Side-chain substitutions in a minibinder against a Pristionchus Kunitz domain protein

The target is a BPTI/Kunitz inhibitor domain-containing protein from Pristionchus.

Target sequence: MLPSLCFLFLLACSVHAGEECGSKKIMYFFDNSRMTCFPIETVQCSPEAKERFTTQRDCQARSIPMDYNTCAANSPAVKRPNGESHCFREGMPLDNESNRCPAGSVCNVGMNVGMCCDKKIQDEYYEEAKATCSDGKKSITSTENEFNQPLVGKKCSHNFCPSGSACKEGKYLAWCCK

Starting binder sequence: SVYDYMNRLFQRYKFPFMIMEEDKFEDPKEEMMKEFQEYLEENGFDEITEEEMEEYEEEFDEYLEEFIENIKEEKKER

Predicted structure:
Amino acid sequence: MLPSLCFLFLLACSVHAGEECGSKKIMYFFDNSRMTCFPIETVQCSPEAKERFTTQRDCQARSIPMDYNTCAANSPAVKRPNGESHCFREGMPLDNESNRCPAGSVCNVGMNVGMCCDKKIQDEYYEEAKATCSDGKKSITSTENEFNQPLVGKKCSHNFCPSGSACKEGKYLAWCCK
Amino acid sequence: SVYDYMNRLFQRYKFPFMIMEEDKFEDPKEEMMKEFQEYLEENGFDEITEEEMEEYEEEFDEYLEEFIENIKEEKKER
């Protein structure tokens, strides 16, 4: 009976913890130019907090258009002379010479149909996304899923890296090393 | 639609698959199927019969295999 009173006090504290104005938490914002949700340090109860999401999944679900398929960094698709940019994985029945991607580009296949994308941008973007650190340091992993992918942001100025880690910034992305 | 949801799942998971080692692919594949099944269950009462759910799950698995094959090929071209 007395343990129930202590339990009730703990529940009241938990309710208040989610509403601490002025505290700083990592939230996610939708970046239209990249069509991507990135982590950013956010002061709670600020105007910015109202436009941001607590999880990347929620940000993506509410912000990214259905049917949207993009090249890395939301770069423009590479068009063939006929103005089309769609493609198929090499060896698929619909793959043929008339819908092959131009030289210097690769087919970024989504579910059934791909989009021709600049190869250099694709390569640079995904190399950065590996979040490779130097000098024996290791990248910080995201805690949003069970497969421990790297925590990746847009810019170090967004201050999304945990204490004790240093932010590294590339051309397209930023990541955390410790 | 169900297909629109599939597309969003594949788009969300493309990044993880592109950056992880291929010997780890089974983990996110399992997570994707679980998320898809949860989506179907949330919508099945109103719009989808149990038989249709099974058909969608089989179709999803086929699309997932095609998606994974494309990821592997794209990694080779890098």

All structures and changes in binding described here are computational predictions, not experimental observations.

The first candidate changes the binder's Ile19 to Glu, which is predicted to be strongly detrimental to binding. Ile19, in the first helix, rests against the target's Ala129, Lys130 and Pro150, whereas the variant yields no reliable complex. A carboxylate is probably too costly to desolvate beside alanine and proline, even with a lysine nearby. The starting design remains the incumbent.

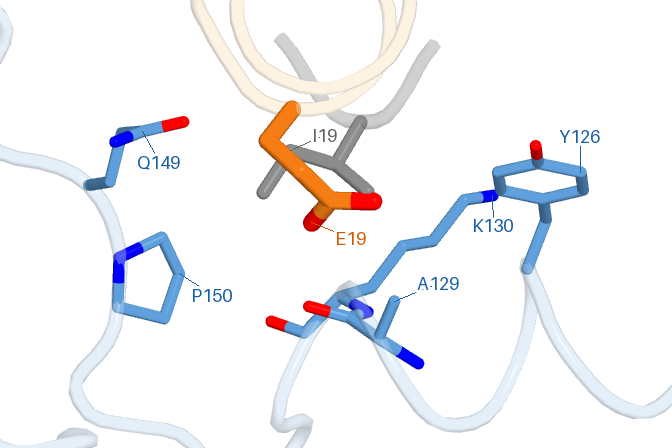
Ile19 to Glu near the target's Ala129, Lys130 and Pro150, with the old side chain in gray, the new one in orange and target residues in blue. Here and below, any dashes link polar atoms that lie close in one sampled model; a bond that most other predictions lack is treated as absent in the text.

With Arg12 changed to Met, interaction with the target is expected to be favoured. Arg12, also in the first helix, lies against the target's Arg57, bringing two positive charges together. Methionine keeps that contact and adds one with the target's Gln60. The gain plausibly comes from removing repulsion while retaining a long, flexible side chain, and this candidate becomes the incumbent.

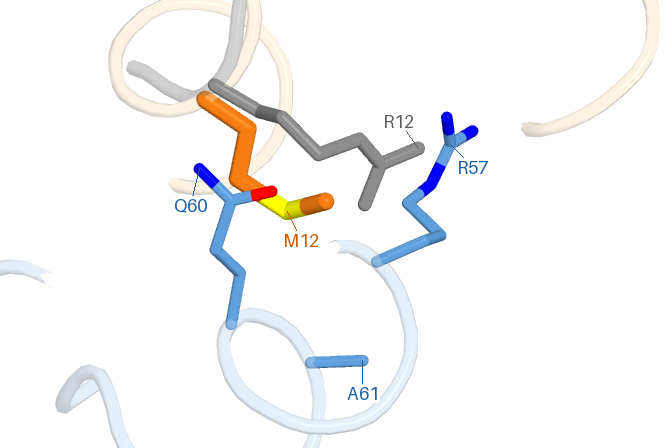
Arg12 to Met, with the target's Arg57, Gln60 and Ala61.

If Tyr13 to Phe is introduced, the target should find the binder an essentially unchanged partner, according to the model. Either ring at this first-helix position sits against the target's Arg57 and Phe147, suggesting that the hydroxyl contributes little here. The binder's Glu31 gains a salt bridge to Arg57 without evident benefit, and Tyr13 stays.

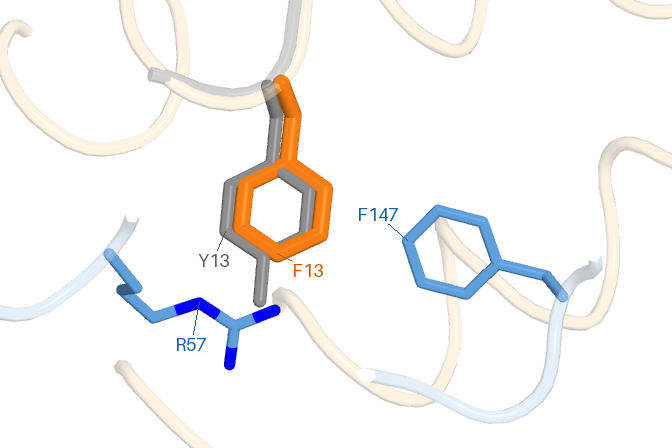
Tyr13 to Phe, with the target's Arg57 and Phe147.

The next candidate combines Arg8 to Leu with Tyr13 to Glu and, next to the incumbent, is predicted to bind far worse. In the incumbent's first helix, Arg8 hydrogen-bonds to the backbone of the target's Ala61 and Ile64 and lies against Ala61 and Met66. Leucine cannot form those bonds, and glutamate lacks the ring that meets the target's Phe147. No dependable binding mode emerges. Either loss could be responsible, and both substitutions are discarded.

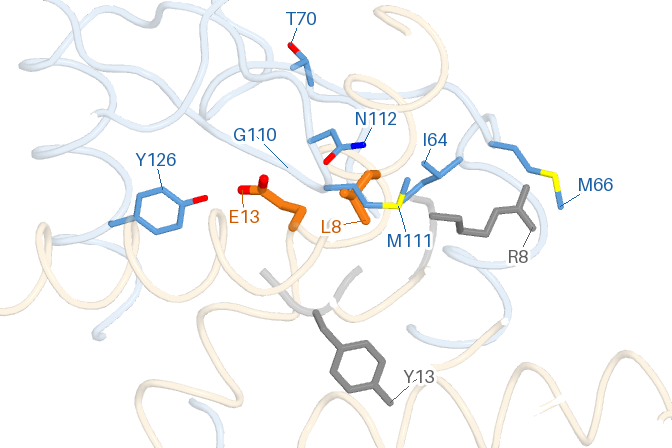
Arg8 to Leu and Tyr13 to Glu, laid onto the earlier design's pose, with target residues including Ile64, Met66 and Met111.

As far as predicted binding goes, Phe67 to Tyr is neutral. Phe67, in the binder's third helix, only grazes the target's Val109 and Gly110. Tyrosine settles against Gly110, and the binder's Ile19 picks up contact with the target's Lys130, but these additions seem too minor to matter. The incumbent is retained.

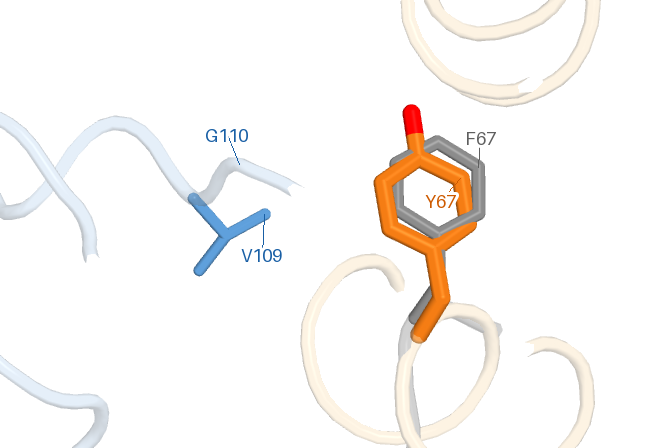
Phe67 to Tyr, with the target's Val109 and Gly110.

Under the Phe10 to Leu substitution, the modelled interaction is largely unaffected. Both side chains reach from the first helix to the target's Met111, although the binder's Gln11 loses contact with the target's Tyr68. Met111 appears to accept an aliphatic partner as readily as an aromatic one. Phe10 is kept.

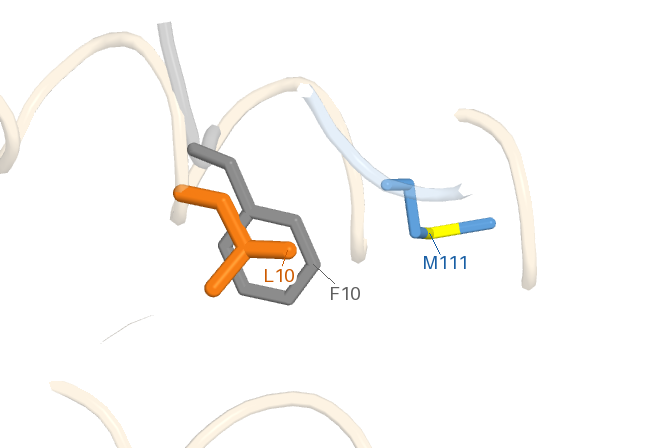
Phe10 to Leu, with the target's Met111.

Engineering Arg78 to Met into the binder is predicted to make it a tighter partner. This C-terminal arginine merely brushes the target's Lys119 and Asp123, while methionine lies against the target's Tyr126. A nonpolar side chain on an aromatic ring is probably worth more than a loosely placed charge. Met78 joins the incumbent.

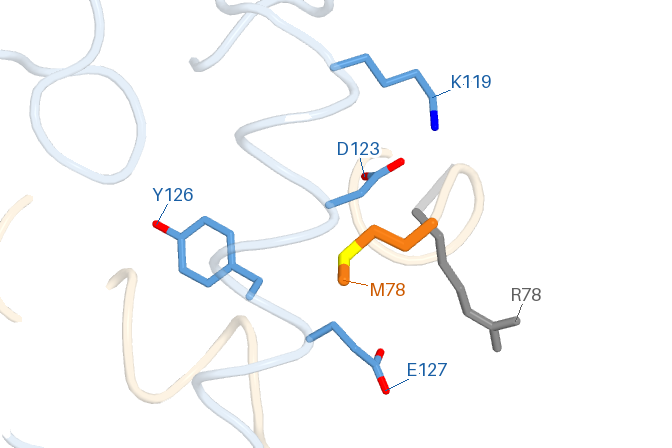
Arg78 to Met, with the target's Lys119, Asp123, Tyr126 and Glu127.

Compared with this incumbent, the Glu74 to Gln variant is computed to bind about equally well. Glu74, in the third helix, hydrogen-bonds to the target's Gln122; glutamine makes only glancing contact with that residue and with the target's Cys107, Asn108 and Val109. The binder's Met12 also loses contact with Gln60. The hydrogen bond seems dispensable in this setting, and the substitution is not adopted.

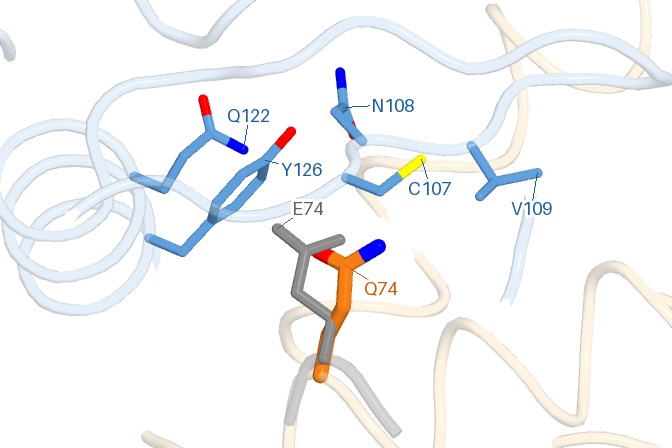
Glu74 to Gln, with the target's Cys107, Asn108, Val109 and Gln122.

For binding to the target, Pro28 to Ala is expected to be neutral. Both residues, in the second helix, touch the target's Phe147, and the binder's Met20 gains contact with that ring as its Asp27 loses it. Either small nonpolar side chain apparently suffices, so the incumbent stands.

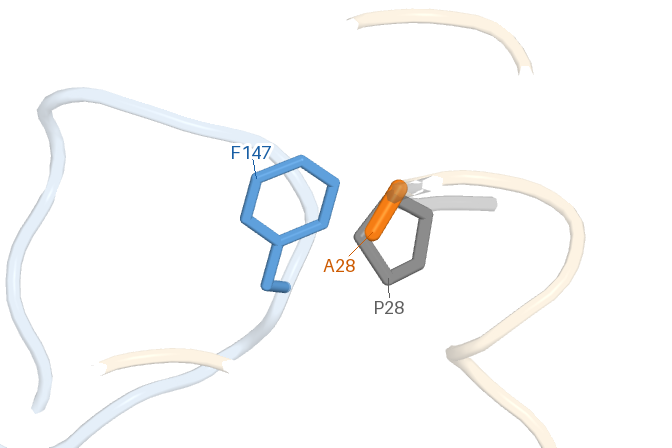
Pro28 to Ala, with the target's Phe147.

With Lys14 to Ser and Met20 to Trp together, the predicted interaction is heavily disfavoured. Lys14 extends from the first helix to hydrogen-bond with the target's Asn108, while Met20, in the following loop, just reaches the target's Phe147. The variant cannot be placed on the target with confidence. Serine may be too short to reach Asn108, or tryptophan too bulky for its site; the two effects cannot be separated, and neither substitution is kept.

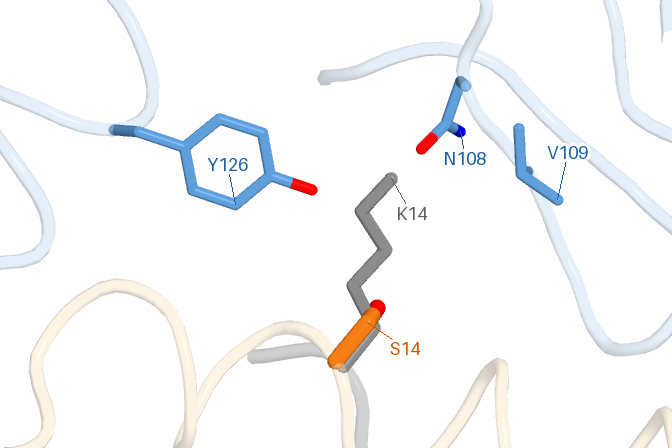
Lys14 to Ser, with the target's Asn108, Val109 and Tyr126.

If Glu35 is changed to Gln, the model leaves the target with much the same partner. Glu35, in the second helix, forms a salt bridge with the target's Arg57, which glutamine scarcely contacts. The ion pair may be worth little once desolvation is paid for. The incumbent keeps Glu35.

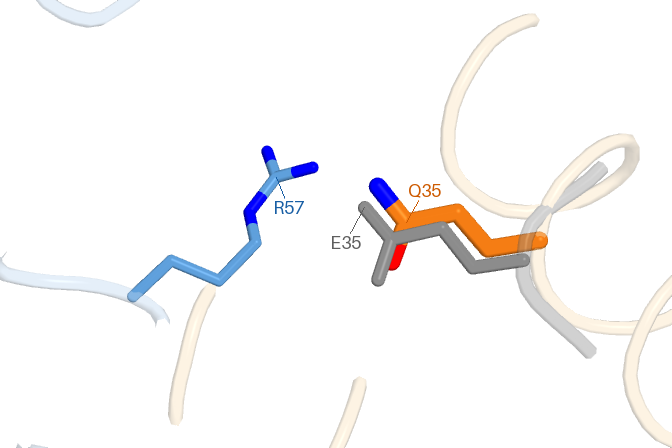
Glu35 to Gln, with the target's Arg57.

Relative to the incumbent, the Asp4 to Gly variant is predicted to bind better. Asp4, early in the first helix, lies against the target's Met66, and glycine gives up most of that contact. Elsewhere, the binder's Phe15 gains contact with the target's Leu173, and its Met20 with Phe147. The local contacts do not explain the gain, though Asp4 lies near the target's Asp67 in the starting design, so relief of repulsion may contribute. Gly4 is carried forward.

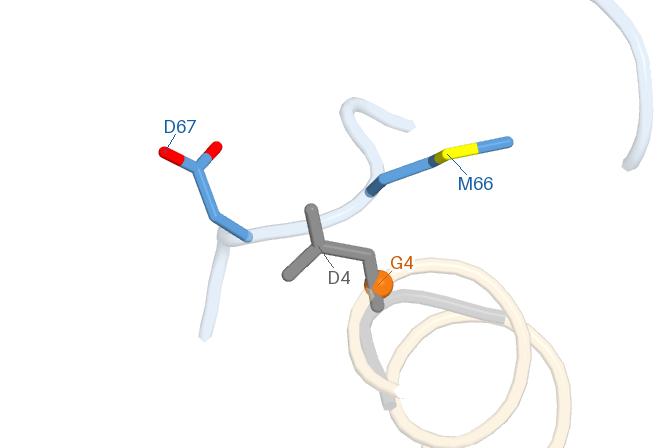
Asp4 to Gly, with the target's Met66 and Asp67.

Pairing Lys14 to Arg with Glu74 to Gln is computed to be beneficial to binding. Lys14 hydrogen-bonds to the target's Asn108 and lies against Tyr126; arginine leaves the ring but bonds to Asn69, Asn108 and the Val109 backbone. Gln74 keeps the bond to the target's Gln122 and adds one to Asn108. The binder's Asn70 also gains bonds to the backbone of the target's Cys107 and Val109, while its Arg8 loses the bond to Ile64. This richer polar network probably underlies the gain. Gln74 alone was neutral in an earlier background, which points to Arg14 or the combination, but arginine is not tested alone. Both enter the incumbent.

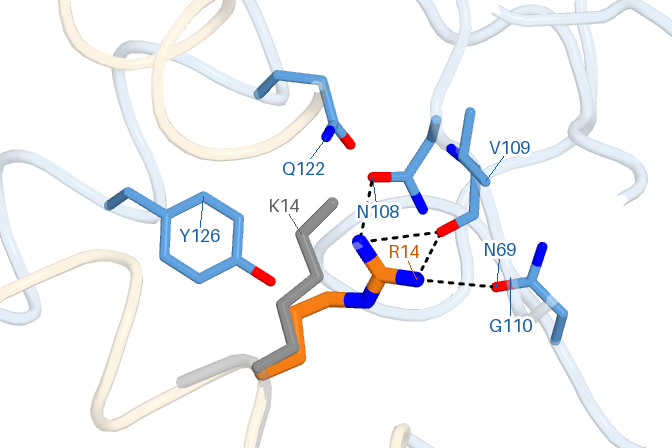
Lys14 to Arg, with target residues including Asn69, Asn108, Val109 and Tyr126.

Under the combination of Glu31 to Val and Glu77 to Ser, interaction with the target is expected to be essentially unaffected. Valine takes over the second-helix contact with the target's Phe147, and serine, ending the third helix, keeps the backbone hydrogen bond to the target's Lys119. Changes elsewhere appear to offset one another: for example, the binder's Arg8 regains its bond to Ile64 while its Tyr13 loses one to Arg57. Neither substitution is retained.

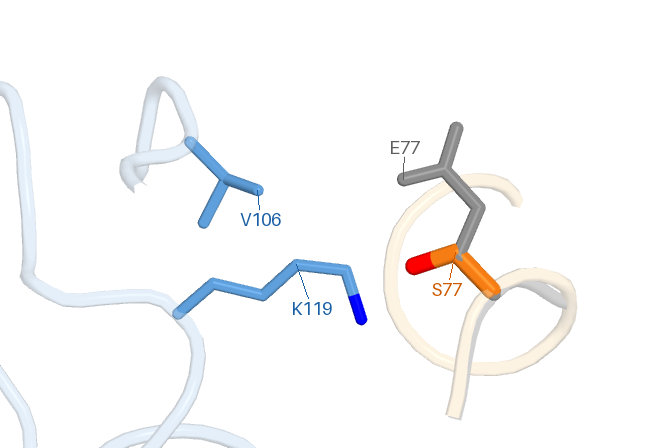
Glu77 to Ser, with the target's Val106 and Lys119.

If Glu77 to Ser is introduced alone, the binder is predicted to remain an equivalent partner. The bond to the target's Lys119 persists, as is reasonable for one made by the binder's main chain, though the binder's Glu31 loses contact with Phe147. The incumbent is unchanged.

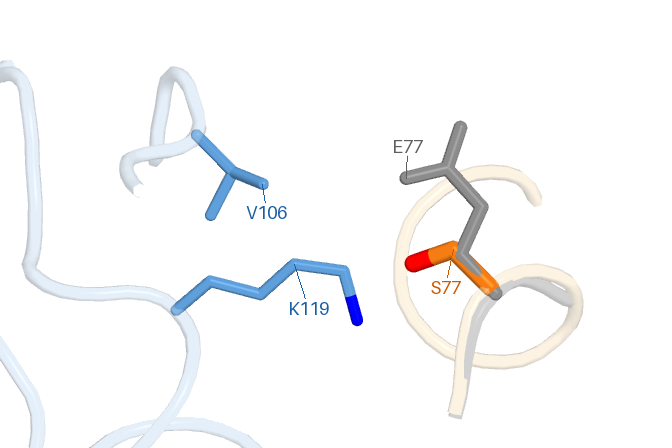
Glu77 to Ser as a single substitution, with the target's Val106 and Lys119.

The best design overall therefore carries Asp4 to Gly, Arg12 to Met, Lys14 to Arg, Glu74 to Gln and Arg78 to Met. It is predicted to bind far better than the starting design, with a confidently modelled interface.

Final binder sequence: SVYGYMNRLFQMYRFPFMIMEEDKFEDPKEEMMKEFQEYLEENGFDEITEEEMEEYEEEFDEYLEEFIENIKEQKKEM

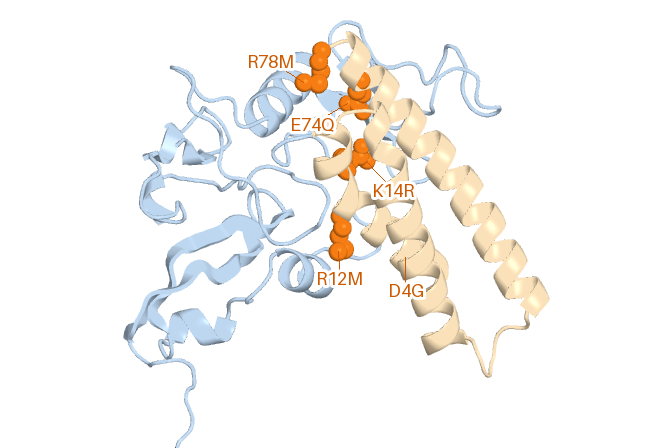
The final complex, with the target in pale blue, the binder in pale orange and side chains that differ from the start as orange spheres.

The predictions favour a binder whose first helix carries most of the interface, supported by the third. Nonpolar side chains suit binder position 19 against the target's Ala129 and Pro150, position 12 beside Arg57, position 10 on Met111 and position 78 on Tyr126. Either tyrosine or phenylalanine serves at position 13 against Phe147, and the untested Phe15 covers the target's Tyr125, Ala129, Val152 and Leu173. The polar region around the target's Asn108 favours long hydrogen-bonding side chains, best supplied here by Arg14 with Gln74, while Arg8 engages the target backbone at Ala61. Binder positions 28, 31, 35, 67 and 77 tolerate the substitutions tried, and glycine is preferred to aspartate at position 4. The predictions argue against glutamate at position 19, a positive charge at position 12, and the pairings of Leu8 with Glu13 and Ser14 with Trp20.